Designing a minibinder against a transposon-like protein

The site on this transposon-like protein from Enhygromyxa salina poses a mixed chemical problem. A strand offers backbone groups that need hydrogen-bond partners, while the surrounding surface intersperses water-avoiding side chains with charged ones that are costly to bury.

Target sequence: MADVAAHLVDEVFPEVPVRQWVCSLPWRLRYAMGYDRKLCADVLDAFIVSLRRSLRCRAKAKLGLRSVEDALFGALTFIQRADSSLRLNVHFHCLVLDGVYVRDDEGELRFHSLGAPTREEVTEVARWTHERLGRVLERHGCQRR

Starting binder, 77 residues: NGQEVQVGDLIIEVFKLNASSFKTKKKRKLFKQFLKAAKKLVSASAKLQEDPDDKKAQRANAKYMKKFEALAKKLLQ

This is the structural model for those sequences.
């Protein structure tokens, strides 16, 4: 009980690594993304699912978890519509905690840092996103080009 | 410490943010509030995984999602 109370006070404001991921789409899609909200949501989902998969798999491997479902992914996505008064330039920004939360033996969430992703891990997210994007574009009738 | 990768014509850039990334004391304070909101949000989400009908966790999730989004927008300005 005392350790939990002290832990909560100290961990309310820990220095938690945050990483920003920016996904820039093929330039031909920028106008469709700016005007078609359903397409935009589906493309964002393709990115977020791929990123979540990477972080959960890394956490499972590093922490010896039984299931990727045991690692809670903390992220916020933000769509930045660059408005230089002349150009529509849609980018996805994702602020991701550079780690995961996992319950300890007492049922409390504890943050575990995963460190920076390797180049291979970032490429894997990009590859998965690209693959899923292809399916999203096919469903929306945008794949001719 | 940043990275950029390209697959086809899709580009992903990744870089670390921390309190020192923000030059003003005001933004560093906002960053701390952002982290607090993130912890609360993840905790509420975990409780909803165990019991989707937990009304306290539903309210906490909705509250901290809005705070998390608002703080992120201020930090990225």
């Amino acid at each position: 009980m005392a350790d939990v109370a002290a832990h909560l006070v100290d961990e309310v404001f820990p220095e938690v690594p945050v990483r920003q991921w920016v996904c820039s789409l093929p330039w031909r899609l920028r106008y469709a993304m700016g005007y078609d909200r359903k397409l935009c949501a589906d493309v964002l989902d393709a990115f977020i699912v791929s990123l979540r998969r990477s972080l959960r798999c890394r956490a499972k491997a590093k922490l010896g978890l039984r299931s990727v479902e045991d690692a809670l992914f903390g992220a916020l996505t933000f769509i930045q519509r660059a408005d230089s008064s002349l150009r529509l330039n849609v980018h996805f920004h994702c602020l991701v905690l550079d780690g995961v939360y996992v319950r300890d033996d007492e049922g409390e969430l504890r943050f575990h840092s995963l460190g920076a992703p390797t180049r291979e891990e970032v490429t894997e997210v990009a590859r998965w996103t690209h693959e899923r994007l292809g399916r999203v574009l096919e469903r929306h009738g945008c794949q001719r080009r | 410490n940043g990275q950029e990768v390209q697959v086809g014509d899709l580009i992903i850039e990744v870089f670390k943010l921390n309190a020192s990334s923000f030059k003003t004391k005001k933004k560093r304070k906002l960053f701390k509030q952002f982290l607090k909101a993130a912890k609360k949000l993840v905790s509420a989400s975990a409780k909803l995984q165990e019991d989707p009908d937990d009304k306290k966790a539903q309210r906490a999730n909705a509250k901290y999602m809005k705070k998390f989004e608002a703080l992120a927008k201020k930090l990225l300005q």

All structures and binding effects here are computed, and none comes from an experimental measurement. The starting binder pairs its second strand with the target strand running from Val18 to Ser24, and rests two helices alongside. Each trial is compared with the baseline, the best design up to that point.

1. What does G8R/E50Y/A72E do in a loop and both helices? Result: a predicted loss. Binder Tyr50 packs on target Leu72 and Arg103 but gives up glutamate's salt bridge to Arg103. Binder Arg8 leans on target His130, and Glu72 meets target Phe78 instead of Leu76. The pose shifts, breaking the binder's backbone hydrogen bond to target Val18 and its salt bridge to target Arg28. These broken polar links may outweigh the added packing.

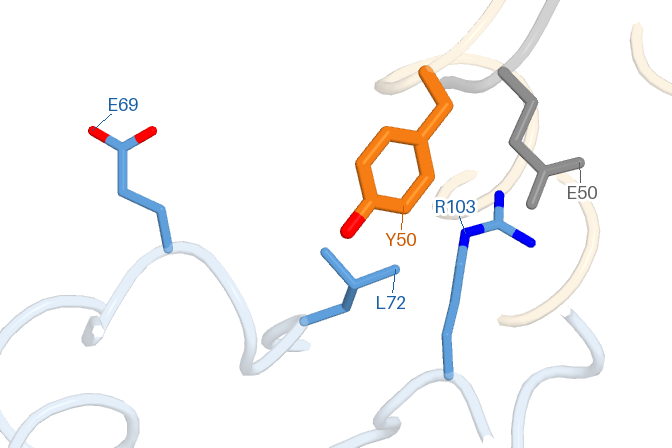
E50Y near target Leu72 and Arg103, with the old binder laid onto the new pose, the old side chain gray, the new one orange and target residues blue. These views use one predicted model apiece and draw its polar contacts as dashes; the discussion ignores those that don't recur across predictions.

2. How does Q3H/D9T/L10N fare in the two strands and the loop between them? Result: the predicted loss is large, and the binder cannot be placed reliably. In the baseline, binder Leu10 nestles among target Cys23, Leu25, Ala126, Thr129 and His130, a largely nonpolar pocket that probably suits asparagine poorly. The trial also removes Asp9, which pairs with target Arg28, and Gln3, which hydrogen-bonds to the backbone of target Pro117.

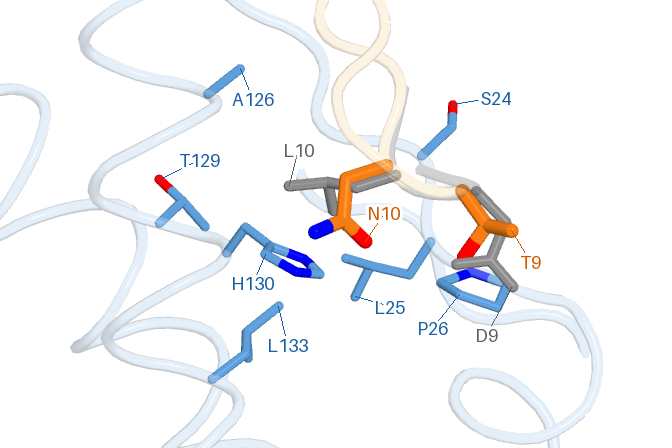
L10N and D9T beside target Leu25, Pro26, Thr129 and His130.

3. What follows from I11N/F15L/K16F, all in the second strand? Result: a loss in predicted binding. Binder Asn11 and Leu15 keep the backbone bonds to target Ser24 and Gln20, and Phe16 packs on target Arg19 as lysine does. Leu15 lacks phenylalanine's packing on target Gln20 and Val22, though that difference alone does not establish the cause.

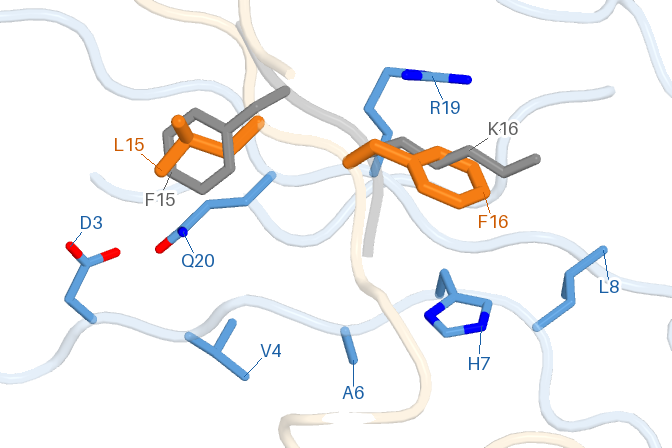
F15L and K16F with target Arg19 and Gln20.

4. What is the effect of L10R/E13L/F31Y in the second strand and first helix? Result: a large predicted loss, with no dependable pose. Arginine brings length and charge to the pocket filled by binder Leu10, which is a plausible cause. The other replacements could contribute, since binder Glu13 pairs with the backbone of target Val22 and Phe31 packs on target Val18.

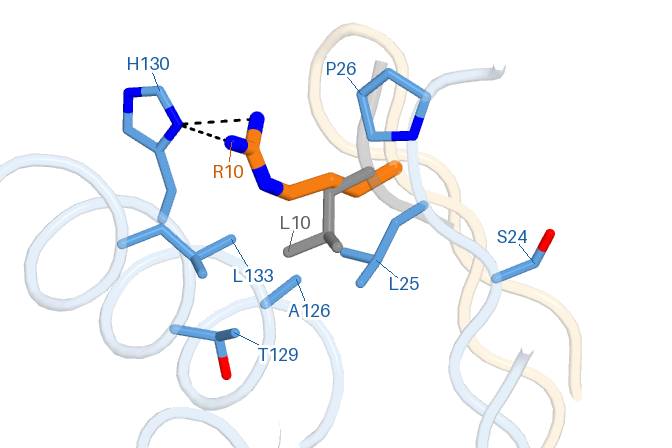
L10R among target Leu25, Ala126, Thr129 and His130.

5. How does I11T/K39L/E69P compare, spread over a strand and both helices? Result: predicted binding is essentially unchanged, so the baseline stays. Binder Thr11 preserves the backbone bond to target Ser24, an interaction that needs no particular side chain. Leu39 packs on target Phe13 and Tyr101, where lysine makes little contact, while Pro69 draws back from target Leu76. These changes may offset one another.

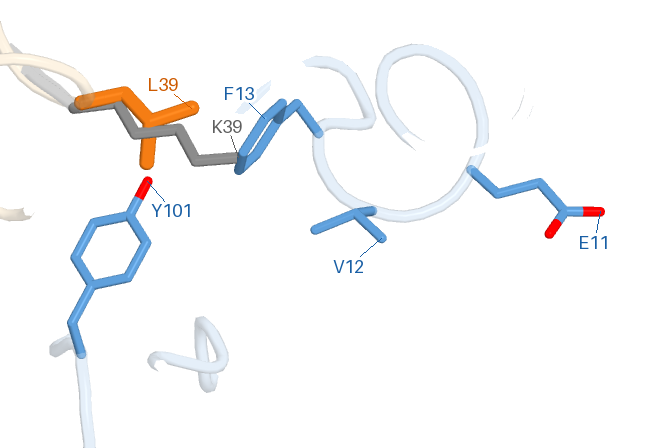
K39L near target Phe13 and Tyr101.

6. What happens with V14A/K16I/A72V in the second strand and second helix? Result: the models predict a large loss. Binder Ala14 still touches target Arg19 and Trp21 but no longer reaches Val122, and Ile16 only grazes target Arg19. Binder Val72 trades target Leu76 for Ile79 and Leu95. Thinner packing along the paired strands may cost more than the new contacts return.

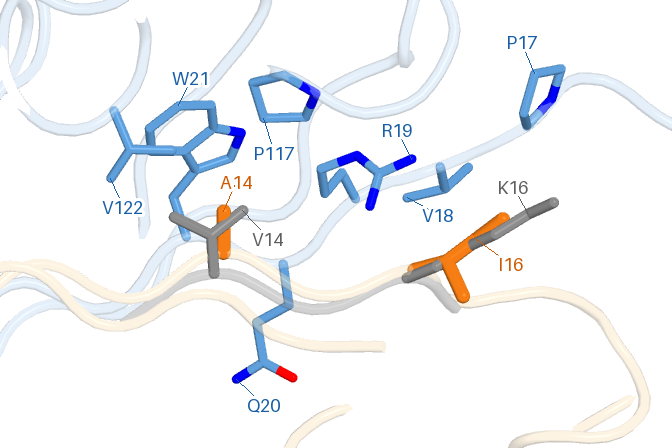
V14A and K16I with target Arg19, Trp21 and Val122.

7. Where does L10T/I12F/Q49L lead, in the second strand and first helix? Result: to a large predicted loss and an uncertain placement. In the baseline, binder Ile12 sits against target Trp21, Cys23, Phe47, Val125 and Ala126, between the target's strand and helices. A rigid ring may fit badly there, while threonine probably underfills the neighboring Leu10 site. Binder Gln49, which rests on target Leu72, changes too, so the cause stays open.

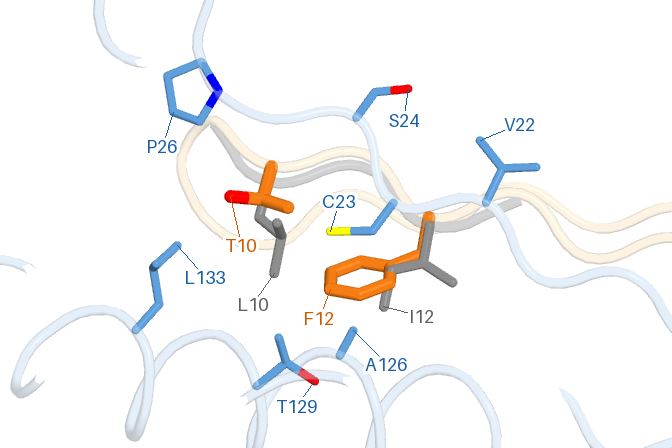
I12F and L10T near target Cys23, Ala126 and Thr129.

8. What does V7F/E13Q/K16R do across the two strands? Result: no appreciable predicted change, and the baseline stands. Binder Phe7 covers the same target residues as valine, namely Ala126, Arg127 and His130, suggesting room for a larger group. Gln13 keeps the backbone bond to target Val22. Binder Arg16 still packs on target Arg19, although this brings like charges together.

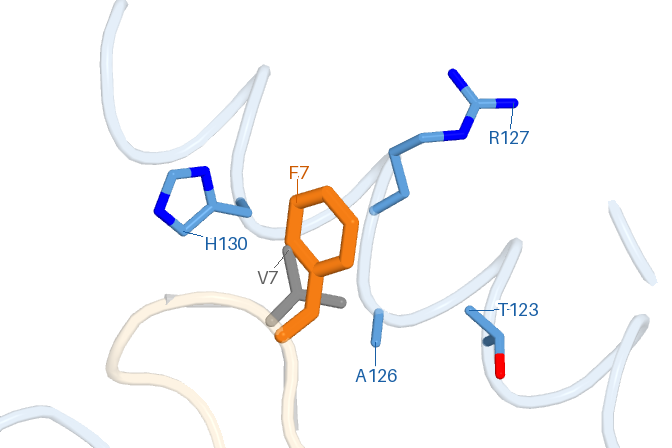
V7F against target Ala126, Arg127 and His130.

9. How does E13F/K16I/F68Y fare in the second strand and second helix? Result: a large loss is predicted, and no trustworthy pose emerges. The strand exchanges charged residues for nonpolar ones beside target Val22 and Arg19, while a hydroxyl is added to the binder ring that lies on target Ala75 and Leu76. K16I also appears in trial 6, but neither trial isolates it.

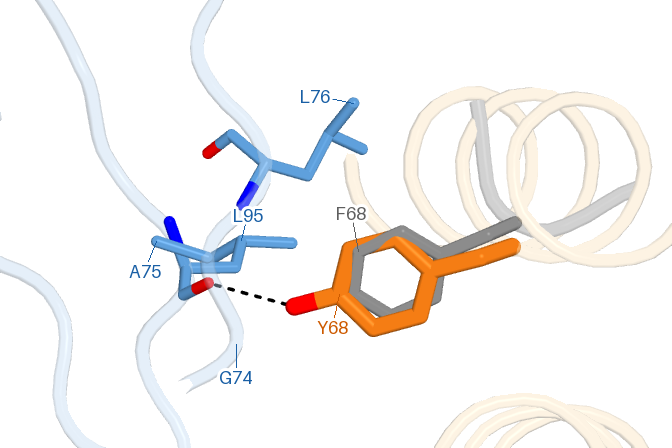
F68Y near target Ala75, Leu76 and Leu95.

10. What follows from V7F/E13Q/L76Q in the strands and second helix? Result: a predicted loss. Binder Phe7 and Gln13 behave as in trial 8, while Gln76 keeps leucine's contact with target Phe78 but loses Leu95. Putting a polar amide on this nonpolar patch is the likeliest explanation, although the absence of K16R also separates the two trials.

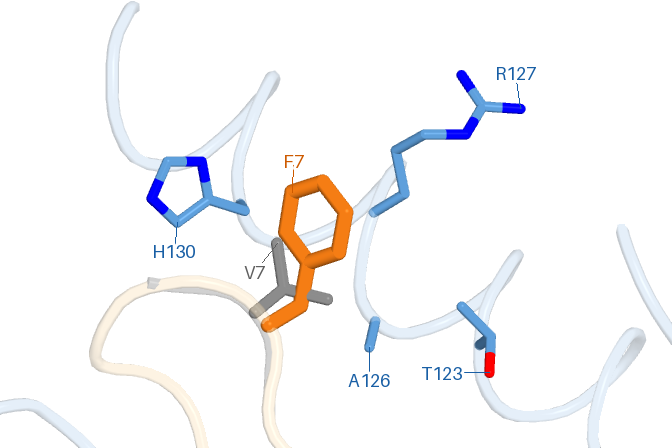
V7F with target Thr123, Ala126, Arg127 and His130.

11. What is the effect of V5D/F15E/K32R in the strands and first helix? Result: predicted binding suffers a large loss, leaving the pose unresolved. Carboxylates replace binder Val5, which packs on target Val122, and Phe15, which lies over target Gln20 and Val22. Shielding these charges from water would probably be costly. Binder Lys32 has no consistent target contact to lose.

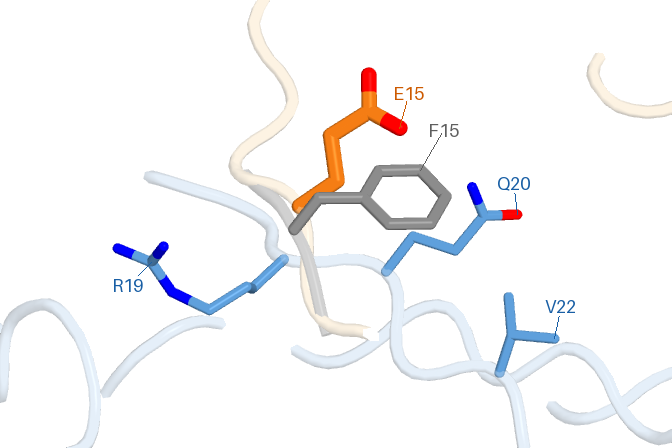
F15E beside target Arg19, Gln20 and Val22.

12. What happens with D9G/V14T/P52I in two loops and the second strand? Result: a predicted gain, and all three replacements enter the baseline. Binder Thr14, similar in shape to valine, keeps the packing on target Arg19, Trp21 and Val122 and adds a hydrogen bond to the backbone of target Gln20. Gly9 gives up the salt bridge to target Arg28, and Ile52 makes no lasting contact. Elsewhere, binder Leu75 reaches target Leu95 and Lys16 leaves target Arg19. The new hydrogen bond is an attractive explanation, but it is not tested alone.

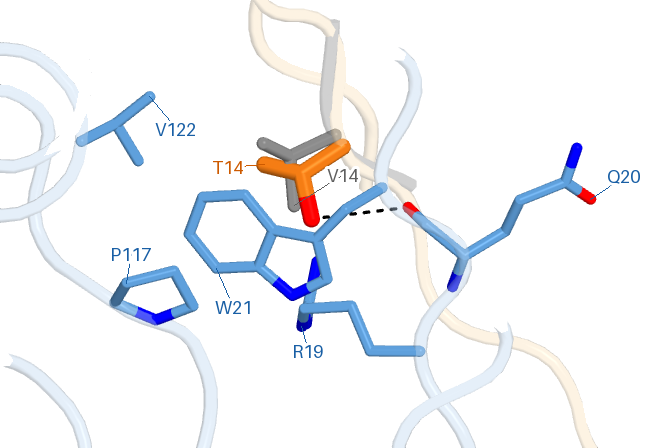
V14T among target Arg19, Gln20, Trp21 and Val122.

13. How does G8T/F31I/K36Y compare, in a loop and the first helix? Result: a large predicted loss, without a credible placement. Binder Gly8 only brushes target His130, but it may permit a turn that threonine resists. Isoleucine also removes the Phe31 ring from target Val18, while binder Lys36 has no regular target partner. Either loop strain or poorer packing could be responsible.

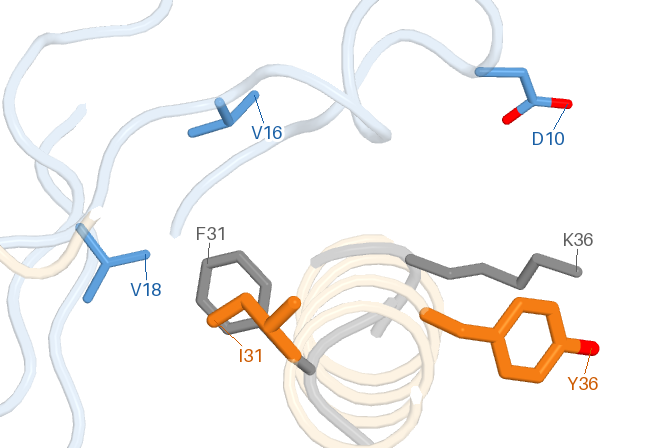
F31I and K36Y near target Asp10, Val16 and Val18.

14. What does E50D/F68W/L76A do in the two helices? Result: the computed outcome is a large loss. Binder Asp50 retains the salt bridge to target Arg103, and Trp68 adds target Gly74 to its contacts with Ala75 and Leu76. Ala76 touches target Phe78, whereas leucine in this baseline reaches His93 and Leu95. Binder Phe34 also leaves target Val18. As in trial 10, weaker cover of target Leu95 may contribute.

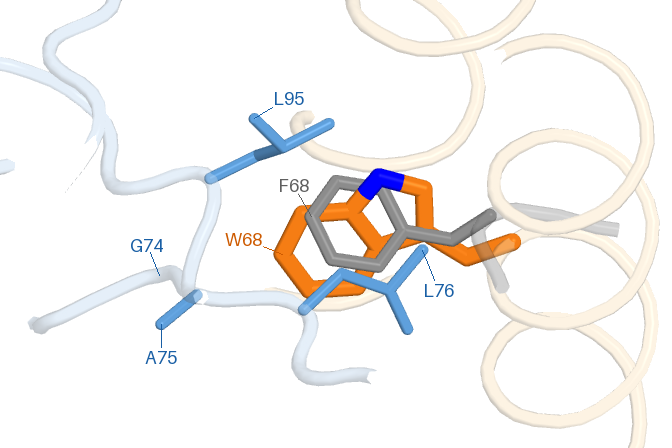
F68W against target Gly74, Ala75 and Leu76.

15. Where does I12W/F15N/K39A lead, in the second strand and first helix? Result: to a predicted loss. Binder Trp12 gains target Thr129 but loses Trp21, and neighboring Leu10 loses its own contact with Thr129, which suggests crowding. Asn15 replaces packing on target Gln20 with a hydrogen bond, and Ala39 touches target Phe13. These additions do not rescue the combination.

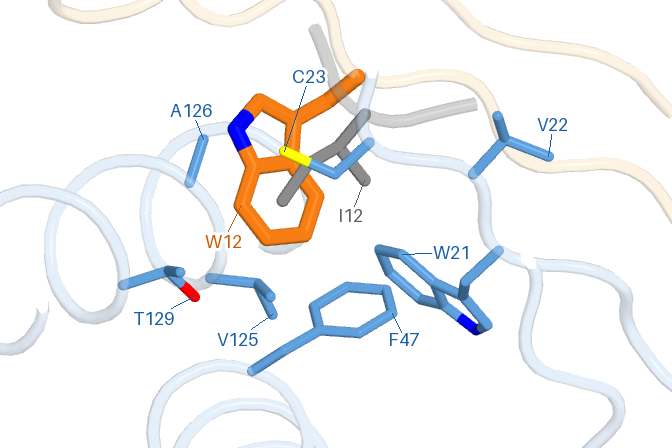
I12W among target Trp21, Cys23, Phe47 and Thr129.

16. What follows from E4F/L10K/I12V in the two strands? Result: a large predicted loss, with the binding position left in doubt. Lysine puts a charge in the site of binder Leu10, and valine shortens Ile12, so both probably weaken the nonpolar core of the interface. Binder Glu4, which makes a backbone hydrogen bond with target Arg119, is replaced at the same time.

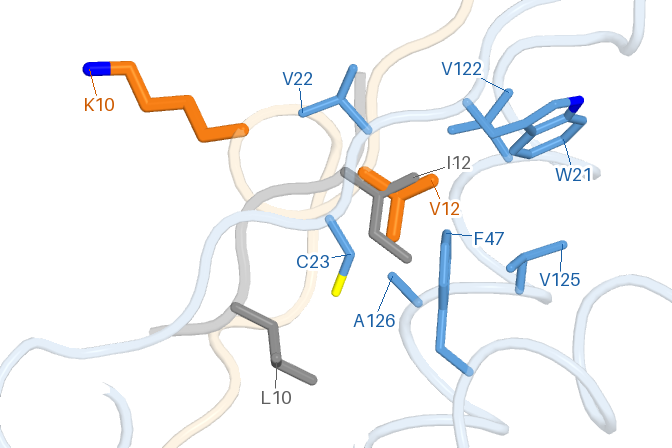
I12V and L10K near target Trp21, Cys23, Phe47 and Ala126.

17. How does E13Q/F15Y/E69D fare in the second strand and second helix? Result: neither a clear predicted gain nor a loss, so the baseline is kept. Binder Gln13 and Tyr15 maintain the backbone bonds to target Val22 and Gln20. Tyr15 loses the packing on Gln20, while Asp69 gains a hydrogen bond to target Thr77. That packing therefore seems dispensable here.

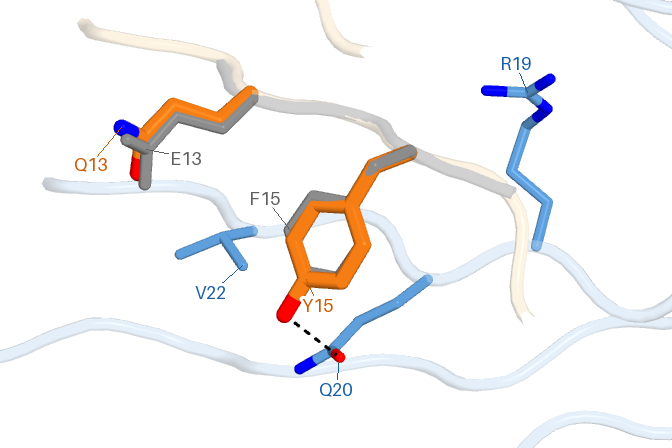
F15Y and E13Q with target Arg19, Gln20 and Val22.

18. What is the effect of N18H/N61F/F68Y in the second strand and second helix? Result: a large predicted gain, and all three replacements are kept. Neither asparagine holds a steady target contact. Binder His18 now hydrogen-bonds to the backbones of target Phe13 and Val16, packs on Pro14 and Val18, and extends the strand pairing at Val18. Binder Phe61 covers target Phe78, Ile79 and Gln80. Tyr68 moves from target Ala75 and Leu76 to Gln20, Phe78 and Leu95, hydrogen-bonding to Gln20.

The pose shifts, and binder Arg28 gains a salt bridge to target Glu15, while some older packing on target Val18, Gln20 and Leu97 disappears. F68Y is also part of the large loss in trial 9, so its value may depend on its companions and the pose.

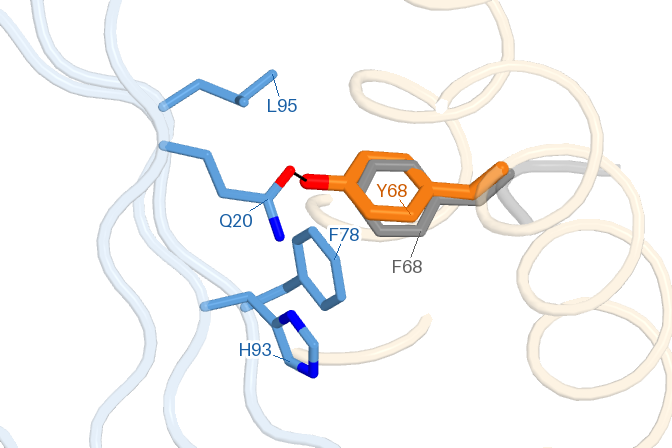
F68Y with target Gln20, Phe78, His93 and Leu95, with the old binder laid onto the new pose.

The best design overall carries D9G/V14T/P52I/N18H/N61F/F68Y. It shows a large predicted gain over the start, and its interface is modelled with confidence.

Final sequence: NGQEVQVGGLIIETFKLHASSFKTKKKRKLFKQFLKAAKKLVSASAKLQEDIDDKKAQRAFAKYMKKYEALAKKLLQ

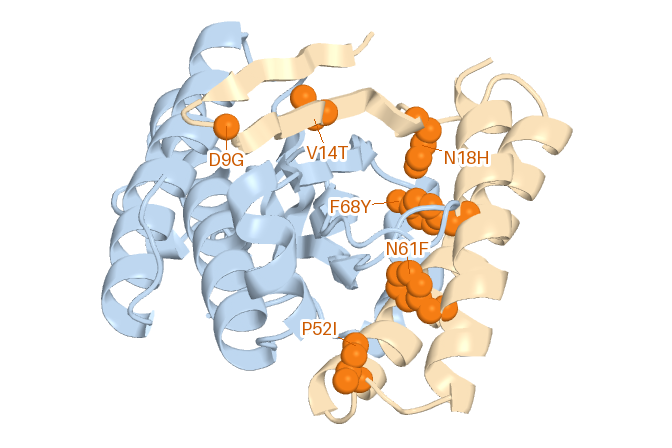
The whole final complex, with the target pale blue, the binder pale orange and side chains that differ from the start as orange spheres.

What does this target want from a binder? The predictions favor a strand that pairs, through binder positions 11, 13, 15, 17 and 18, with the backbone of target Ser24, Val22, Gln20 and Val18. They favor medium-sized aliphatic side chains at binder positions 10 and 12, with leucine near target Leu25 and His130 and isoleucine against target Trp21 and Phe47. Threonine at binder position 14 and histidine at 18 combine packing with hydrogen bonds to the target backbone, and position 15 appears to prefer an aromatic ring.

On the helices, the favored design lays binder Phe61 and Tyr68 around target Phe78, with the tyrosine bonded to target Gln20. Binder Phe31 and Leu35 cover target Phe13 and Pro14, flanked by salt bridges from binder Arg28 and Lys39 to target Glu15 and Asp10.

The predictions argue against polar or charged residues at binder position 10, resizing Ile12, shrinking position 14 to alanine, and carboxylates at positions 5 and 15. Replacing binder Leu76 also accompanies predicted losses in the earlier pose. Because every trial changes several residues together, each of these preferences remains an inference.